Client: A tyrosine on my target, a DUF1934 domain-containing protein from Cetobacterium, sits between my nanobody's CDR1 and CDR3.

The target sequence is: MIKLKIDSIDKFGERTIEEVEAIKIEEHNSIIYRYSNEYGKTMMRISEKLIEIIRTGEIESSQIIIEGETTDFIYKTPYIHATFQLYTKKVEYKEKELTIYYSIYDNNVEINKLKIRVRELSNEIIN

The starting nanobody is: EVQLVESGGGVVQPGGSLRLSCVASRITVSISFMAWYRQTPGNQRDWLATITTGGTLEYADSVKGRFTVSRDNAKNTVYLQMNSLRPEDTALYYCRDKFIGYWGQGTLVTVSS

Co-folded model of the target and the binder:
């Protein structure tokens, strides 16, 4: 178990910080984090050119993140099935921090824009 | 076209009350964190209140005791009951879902004599 910090800010300046305990699985060309929060269980797979975020629980959702591309963001509940679109402007992995810049669209209208940073808190050298 | 629609704003005298509504169409209110914010010109949006998936209510100190959040899951709607309104409560009021990150367009509340 490791601790992840997930820090996002939207185009209106609203900042959300989430710290979760995650199981980290290292594969040849990808990293997988598995964690839970109030929305359910999350799997985040980070590959060289692809990030997948899948959530299960009362909300079932799927995000595919590919730099420079528009992809689907699927949102399902017992009452509603919606598909939004993501345009990912940039993905950076620097100094053990993943940063994602994407816009969220519904019916070709941008509804928000986010900068998301993901960092392991136990990676820092003490002293 | 719009997934969160606020309504119920208007002009009210100091000491008055208003009830704001936020109707969701493409997200499920009962299983999301829903929050109310307000904004005055030239300032950031200020958080006012949150209702969690479990129904826990949290309030900013500035509105605690005067504002109440509630929801109606059958109508997919969140409410903000505002009592004992003051001139400094004049603002554009927004609801927000924290899962998708969508914001409504806002409803204007003006408290003036």
């Amino acid at each position: 178990m490791i601790k992840l910090k997930i820090d996002s800010i939207d185009k209106f300046g609203e900042r959300t910080i989430e710290e979760v305990e995650a199981i980290k699985i290292e594969e040849h060309n990808s990293i997988i984090y598995r964690y839970s929060n109030e929305y359910g269980k999350t799997m985040m797979r980070i590959s060289e050119k692809l990030i997948e975020i899948i959530r299960t629980g009362e909300i079932e959702s799927s995000q595919i993140i590919i730099e420079g591309e528009t992809t689907d963001f699927i949102y399902k509940t017992p009452y509603i099935h919606a598909t939004f679109q993501l345009y990912t402007k940039k993905v950076e992995y620097k100094e053990k921090e993943l940063t994602i810049y994407y816009s969220i669209y519904d019916n070709n209208v941008e509804i928000n824009k986010l900068k998301i940073r993901v960092r392991e808190l136990s990676n820092e050298i003490i002293n | 076209e719009v997934q969160l629609v606020e309504s119920g704003g208007g002009v009210v005298q100091p000491g008055g009350s208003l009830r704001l509504s936020c109707v969701a169409s493409r997200i499920t209110v009962s299983i999301s964190f829903m929050a109310w914010y307000r904004q005055t010109p030239g300032n950031q949006r200020d958080w006012l209140a949150t209702i969690t998936t479990g129904g826990t209510l949290e309030y900013a100190d500035s509105v605690k005791g005067r504002f109440t959040v509630s929801r109606d899951n059958a109508k997919n709607t969140v409410y903000l009951q505002m009592n004992s309104l003051r001139p400094e409560d004049t603002a554009l009021y927004y609801c927000r879902d924290k899962f998708i990150g969508y914001w409504g367009q806002g409803t204007l509340v003006t408290v003036s004599s």

Consultant: That is target Y75, numbering sequentially along each chain rather than by an antibody scheme. Every structure and binding effect here, however believable, is computed rather than measured. Each design is compared with the parent, the best so far.

Client: What about S32M/F99Y/G101Y/Y102W? In CDR1, S32 grazes target Y39. In CDR3, F99 contacts target Y39, R55, I59, S61 and Y75, G101 makes a backbone hydrogen bond to N112, and Y102 touches I111.

Consultant: The calculation strongly disfavors it and finds no reliable pose. Every replacement is larger, so crowding is plausible, but no single mutation can be blamed.

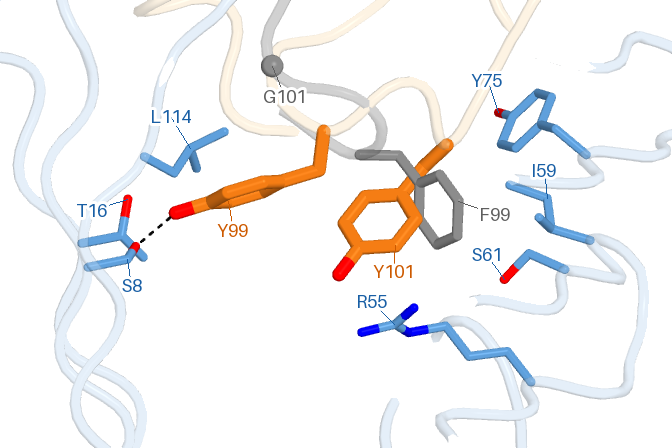
F99Y and G101Y near target R55, Y75 and L114, with old side chains gray, new ones orange and target residues blue. The close-ups each come from a single predicted structure, whose polar contacts are dashed; some don't hold up in repeat predictions, and the text doesn't count them.

Client: And I31L? This CDR1 isoleucine lies against target E58, I59 and T77.

Consultant: That is computed to be favorable and becomes the parent. Leucine touches the same residues, so the contacts don't explain the gain; its different branching may fit better.

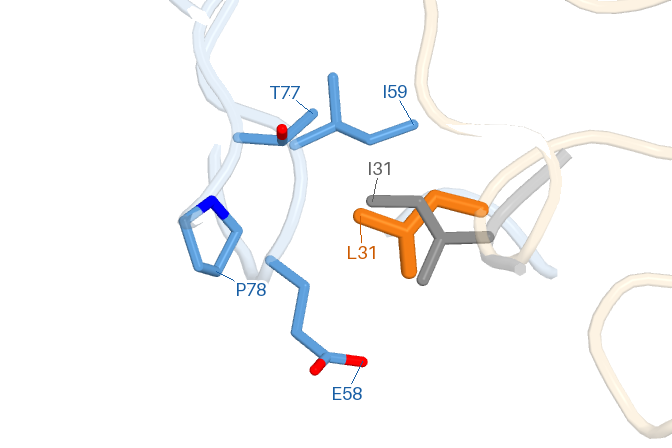
I31L beside target E58, I59 and T77.

Client: I100 in CDR3 rests on target F73, Y75 and F84. What does I100R do?

Consultant: It is predicted to be severely damaging, with no dependable pose. An aromatic patch suits a hydrocarbon side chain, and burying a charge there is probably costly.

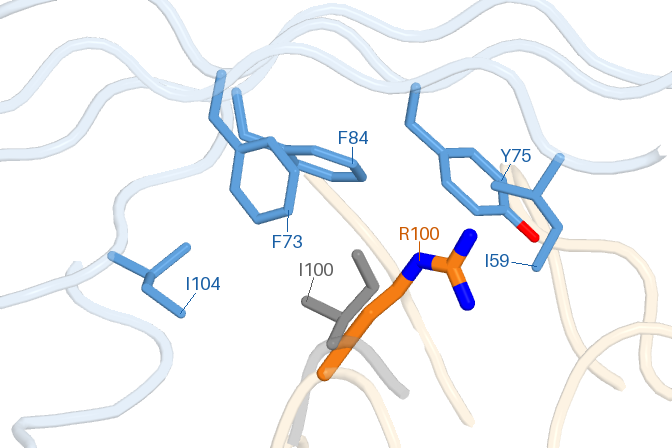
I100R, laid onto the parent's pose, with target F73, Y75 and F84.

Client: How about F33K in CDR1? The ring touches target E38, and the backbone hydrogen-bonds to Y39.

Consultant: By the model it is more likely to bind, so we carry it forward. Lysine keeps the backbone bond and forms a salt bridge with E38, which binder T53 now hydrogen-bonds too. Complementing that acid probably outweighs the hydrogen bonds lost from binder Q3 and R26 to target D106 and T83.

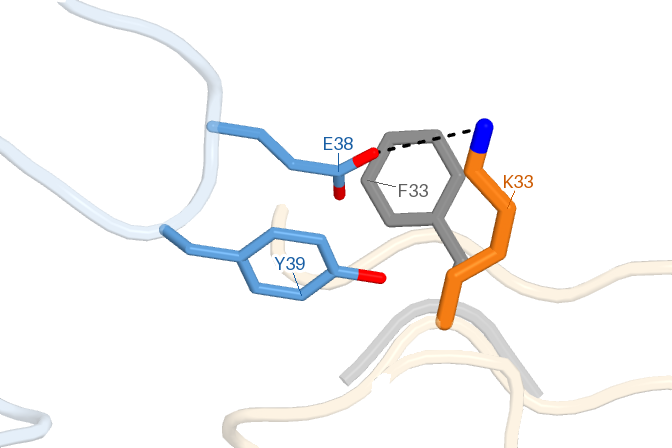
F33K next to target E38 and Y39.

Client: Take T28D/L31F/K33L/I100L. In CDR1, T28 hydrogen-bonds to target Y75 and T77 and touches Y79. L31 meets E58, I59 and T77, K33 pairs with E38, and I100 sits on the aromatic patch.

Consultant: This is computed to be highly unfavorable. D28 keeps the hydrogen bonds, but F31 leaves target E58 and I59, L33 cannot form the salt bridge, and L100 loses Y75. Any of these losses could contribute.

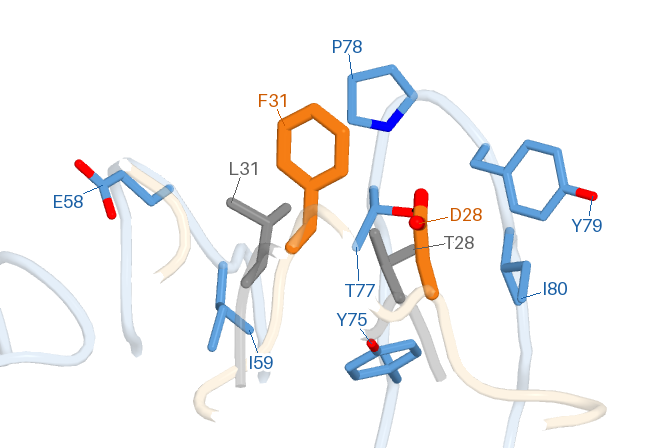
T28D and L31F near target I59, Y75, T77 and P78.

Client: What of R26K/S32A/T52I/G101N? R26 in CDR1 pairs with target D106 and touches F84. S32 skims Y39, T52 in CDR2 skims E38, and G101's backbone bonds to N112.

Consultant: It is far less likely to bind, by the model. The D106 salt bridge and N112 bond disappear, as do hydrogen bonds from binder K33 and T53 to target Y39 and E38. Such scattered losses suggest the whole nanobody shifts.

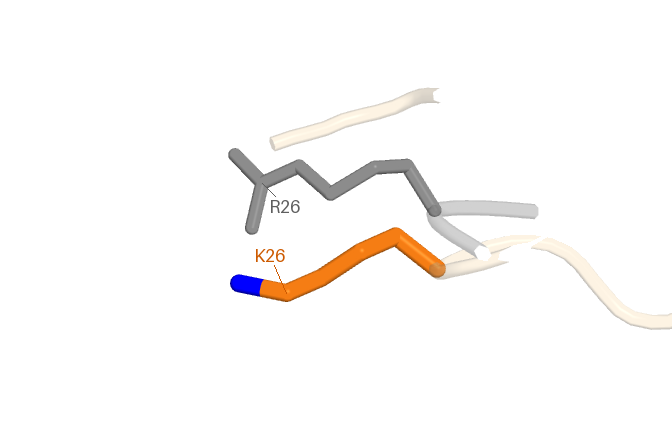
R26K, with the old binder laid onto the new pose and no target residue close enough to draw.

Client: And T28A/F99Y/G101P/Y102L? T28 bonds to target Y75 and T77, F99 contacts Y39, R55, I59 and Y75, and G101 bonds to N112. In this parent, Y102 touches F84 and I111 and hydrogen-bonds to D106.

Consultant: The calculation favors this set, making it the new parent. A28 keeps only the backbone bond to target Y75, Y99 hydrogen-bonds to S61, and P101 adds contact with L114 while retaining N112. L102 keeps only I111, and binder V2 takes up F84 and D106. Proline may steady the loop, but the credit belongs to the group.

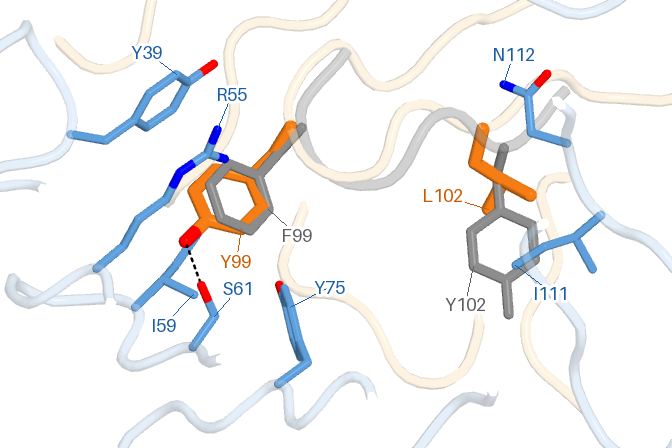
F99Y and Y102L with target Y39, S61, Y75 and I111.

Client: Consider A28D/Y99F/P101F/L102Y. The old residues hold, respectively, target Y75, the pocket around S61, N112 with L114, and I111.

Consultant: It is predicted to be very damaging. F99 lacks the S61 hydrogen bond and binder W103 loses packing against target D10, yet most contacts persist, and D28 adds a bond to T77. The contacts hardly explain so large a drop.

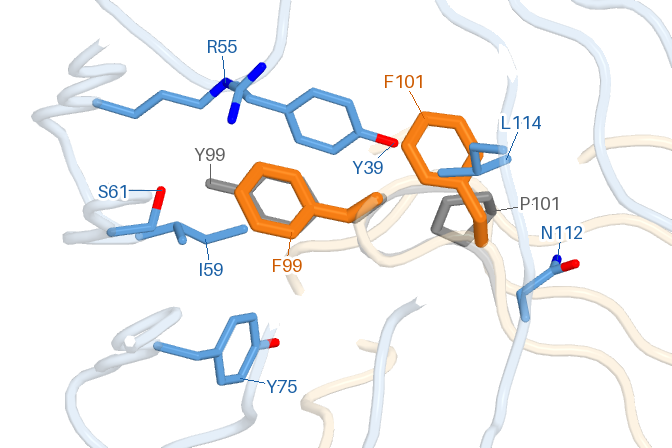
Y99F and P101F near target S61, Y75, N112 and L114.

Client: What about Y99F alone? The tyrosine lies against target Y39, I59 and Y75 and hydrogen-bonds to S61.

Consultant: That is predicted to be tolerated, with no real change, so the parent stays. Phenylalanine fills the same pocket and also touches target R55. The hydroxyl seems dispensable, which points to the other mutations in the previous design.

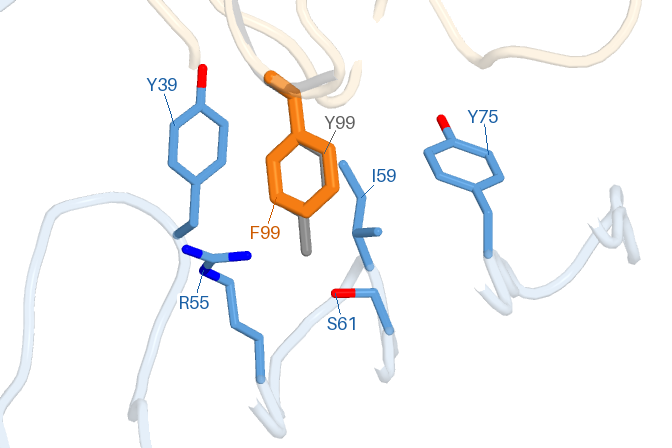
Y99F among target Y39, R55, I59, S61 and Y75.

Client: Then K33M/Y99F/P101N/L102Y? K33 pairs with target E38, Y99 occupies its pocket, P101 meets N112 and L114, and L102 touches I111.

Consultant: The calculation heavily disfavors it. M33 touches target E38 without a charge to pair with it. N101 and Y102 keep their predecessors' contacts, but binder R96 swaps its salt bridge from target D10 to E14, and W103 loses packing on D10. Losing the lysine, the proline or both may be responsible.

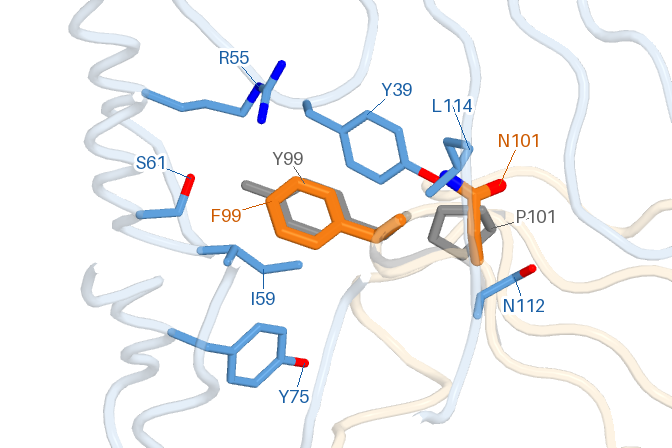
Y99F and P101N with target Y39, Y75, N112 and L114.

Client: How does K33L/T52N/Y99F/P101N fare? K33, Y99 and P101 start with those same contacts, and T52 only brushes target E38.

Consultant: This is also computed to be strongly unfavorable. The salt bridge to target E38 goes, N52 remains marginal, and binder R96 again switches to E14. Since L102 stays, the shared changes at 33 and 101 look suspect, though neither is isolated.

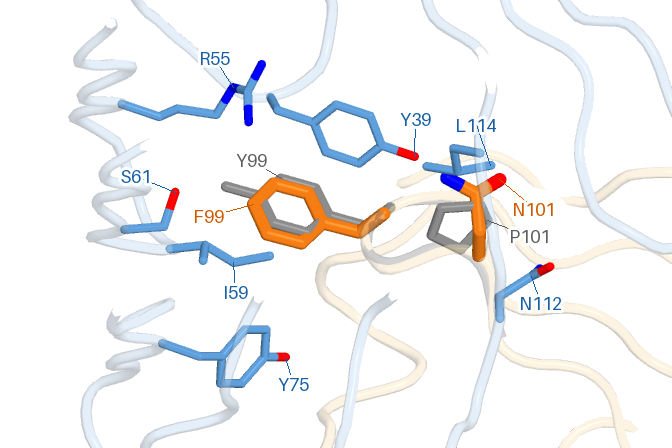
Y99F and P101N beside target I59, S61, N112 and L114.

Client: What about I27H/L31F/R96Q/P101V? I27 in CDR1 touches target Y75, and L31 meets E58, I59 and T77. R96 in CDR3 pairs with D10 and touches E14, while P101 contacts N112 and L114.

Consultant: The model makes it much less likely to bind. H27 trades target Y75 for Y79, and neutral Q96 scarcely reaches either acid. Binder A28 loses its Y75 bond, and R26 its D106 salt bridge. F31 and V101 add contacts, apparently too little to compensate.

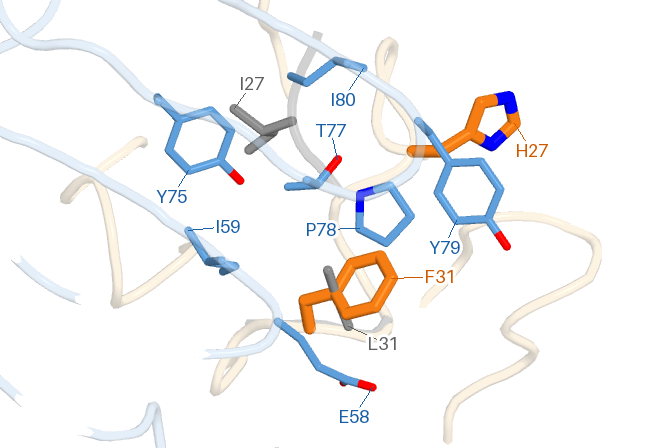
L31F and I27H near target I59, Y75, T77 and Y79.

Client: And Y99N, replacing the ring that contacts target Y39, I59, S61 and Y75?

Consultant: A large penalty: it is predicted to be damaging even on its own. Asparagine reaches only target Y39, and binder T53 loses its hydrogen bond to E38. A short polar side chain probably leaves this largely hydrophobic pocket unfilled.

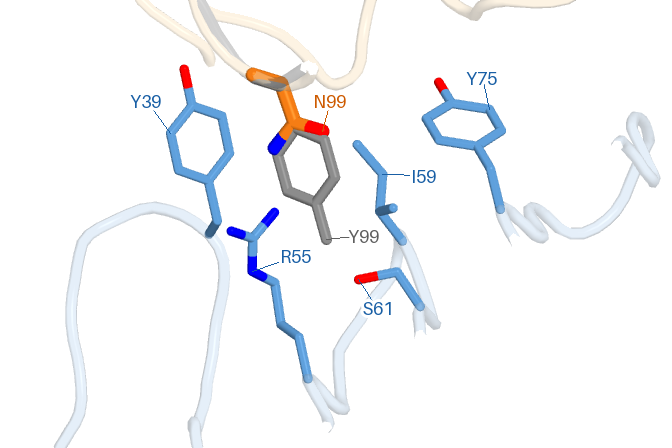
Y99N with target Y39, I59, S61 and Y75.

Client: What does Y99M do to those same tyrosine contacts?

Consultant: It is disfavored by the calculation, though less than asparagine. Methionine retains target Y39 and I59 but misses S61 and Y75. Hydrophobicity seems to help, while a ring's breadth appears necessary to span the pocket.

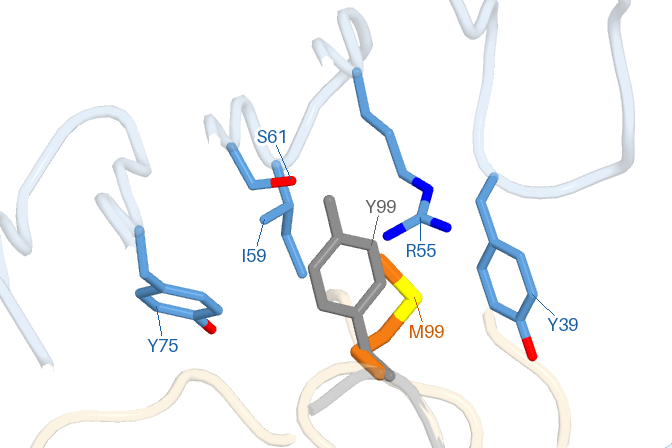
Y99M among target Y39, I59, S61 and Y75.

Client: How about L31F alone, where leucine touches target E58, I59 and T77?

Consultant: That is computed to be neutral, so leucine stays. The ring keeps those contacts and adds target P78 and Y79. It therefore seems unlikely to explain, by itself, the drops in the combinations containing it.

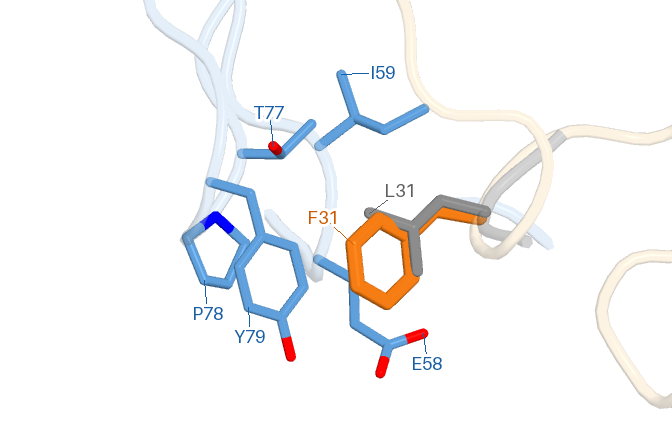
L31F beside target E58, I59, T77, P78 and Y79.

Client: And L31W, starting from the same leucine contacts?

Consultant: It is predicted to be tolerated, about level with the parent, which we keep. Tryptophan reaches the same target residues as phenylalanine. This edge seems open enough to accept bulk without rewarding it.

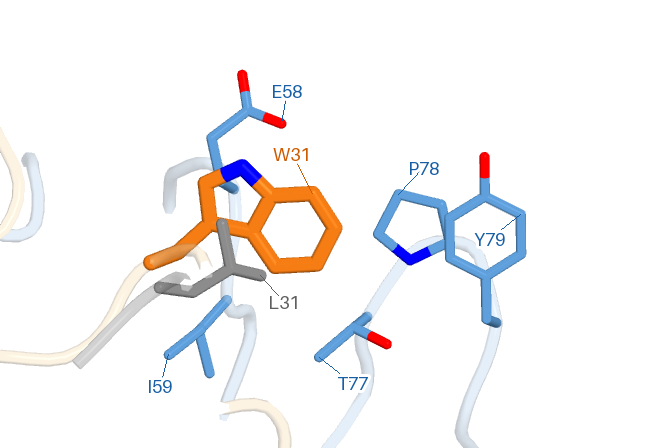
L31W against target E58, I59, T77, P78 and Y79.

Client: What about T52S, where threonine just grazes target E38?

Consultant: By the model it is about as likely to bind, so the parent stands. Serine grazes E38 too, suggesting the methyl group contributes little.

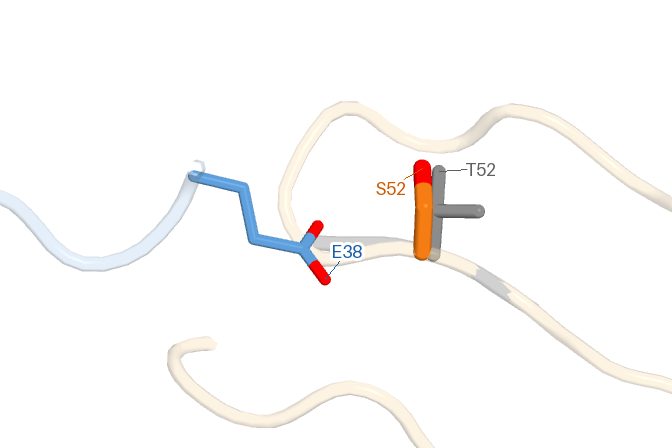
T52S near target E38.

Client: Which design is best overall?

Consultant: The one carrying T28A/I31L/F33K/F99Y/G101P/Y102L. It is predicted to be far more advantageous than the start, with a confidently modelled interface.

Its sequence is: EVQLVESGGGVVQPGGSLRLSCVASRIAVSLSKMAWYRQTPGNQRDWLATITTGGTLEYADSVKGRFTVSRDNAKNTVYLQMNSLRPEDTALYYCRDKYIPLWGQGTLVTVSS

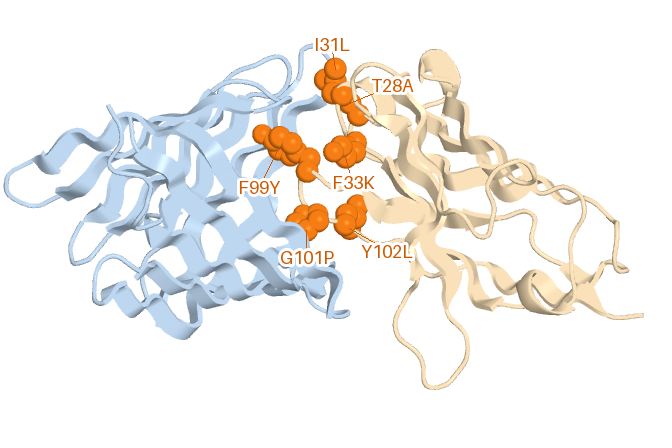
The whole final complex, with the target pale blue, the binder pale orange and side chains that differ from the start as orange spheres.

Client: So what does this target want from a binder?

Consultant: The predictions favor a hydrophobic center around target Y75. Binder position 99 wants tyrosine or phenylalanine to span target Y39, I59, S61 and Y75, while I100 covers F73, Y75 and F84. At binder position 31, leucine is preferred to isoleucine, and larger rings add nothing.

Around that center, they favor positive charges facing acids: binder K33 with target E38 and, on less direct evidence, R96 with D10 and R26 with D106. Binder A28, P101 and L102 are supported only as a group. Framework residues Y37, R45 and W103 complete the modelled interface over target D10, F12 and E14.

The predictions argue against arginine at binder position 100 and against asparagine or methionine at 99. Be wary of removing K33 or P101, since every combination doing so fares much worse, and of assuming that extra contacts mean stronger predicted binding.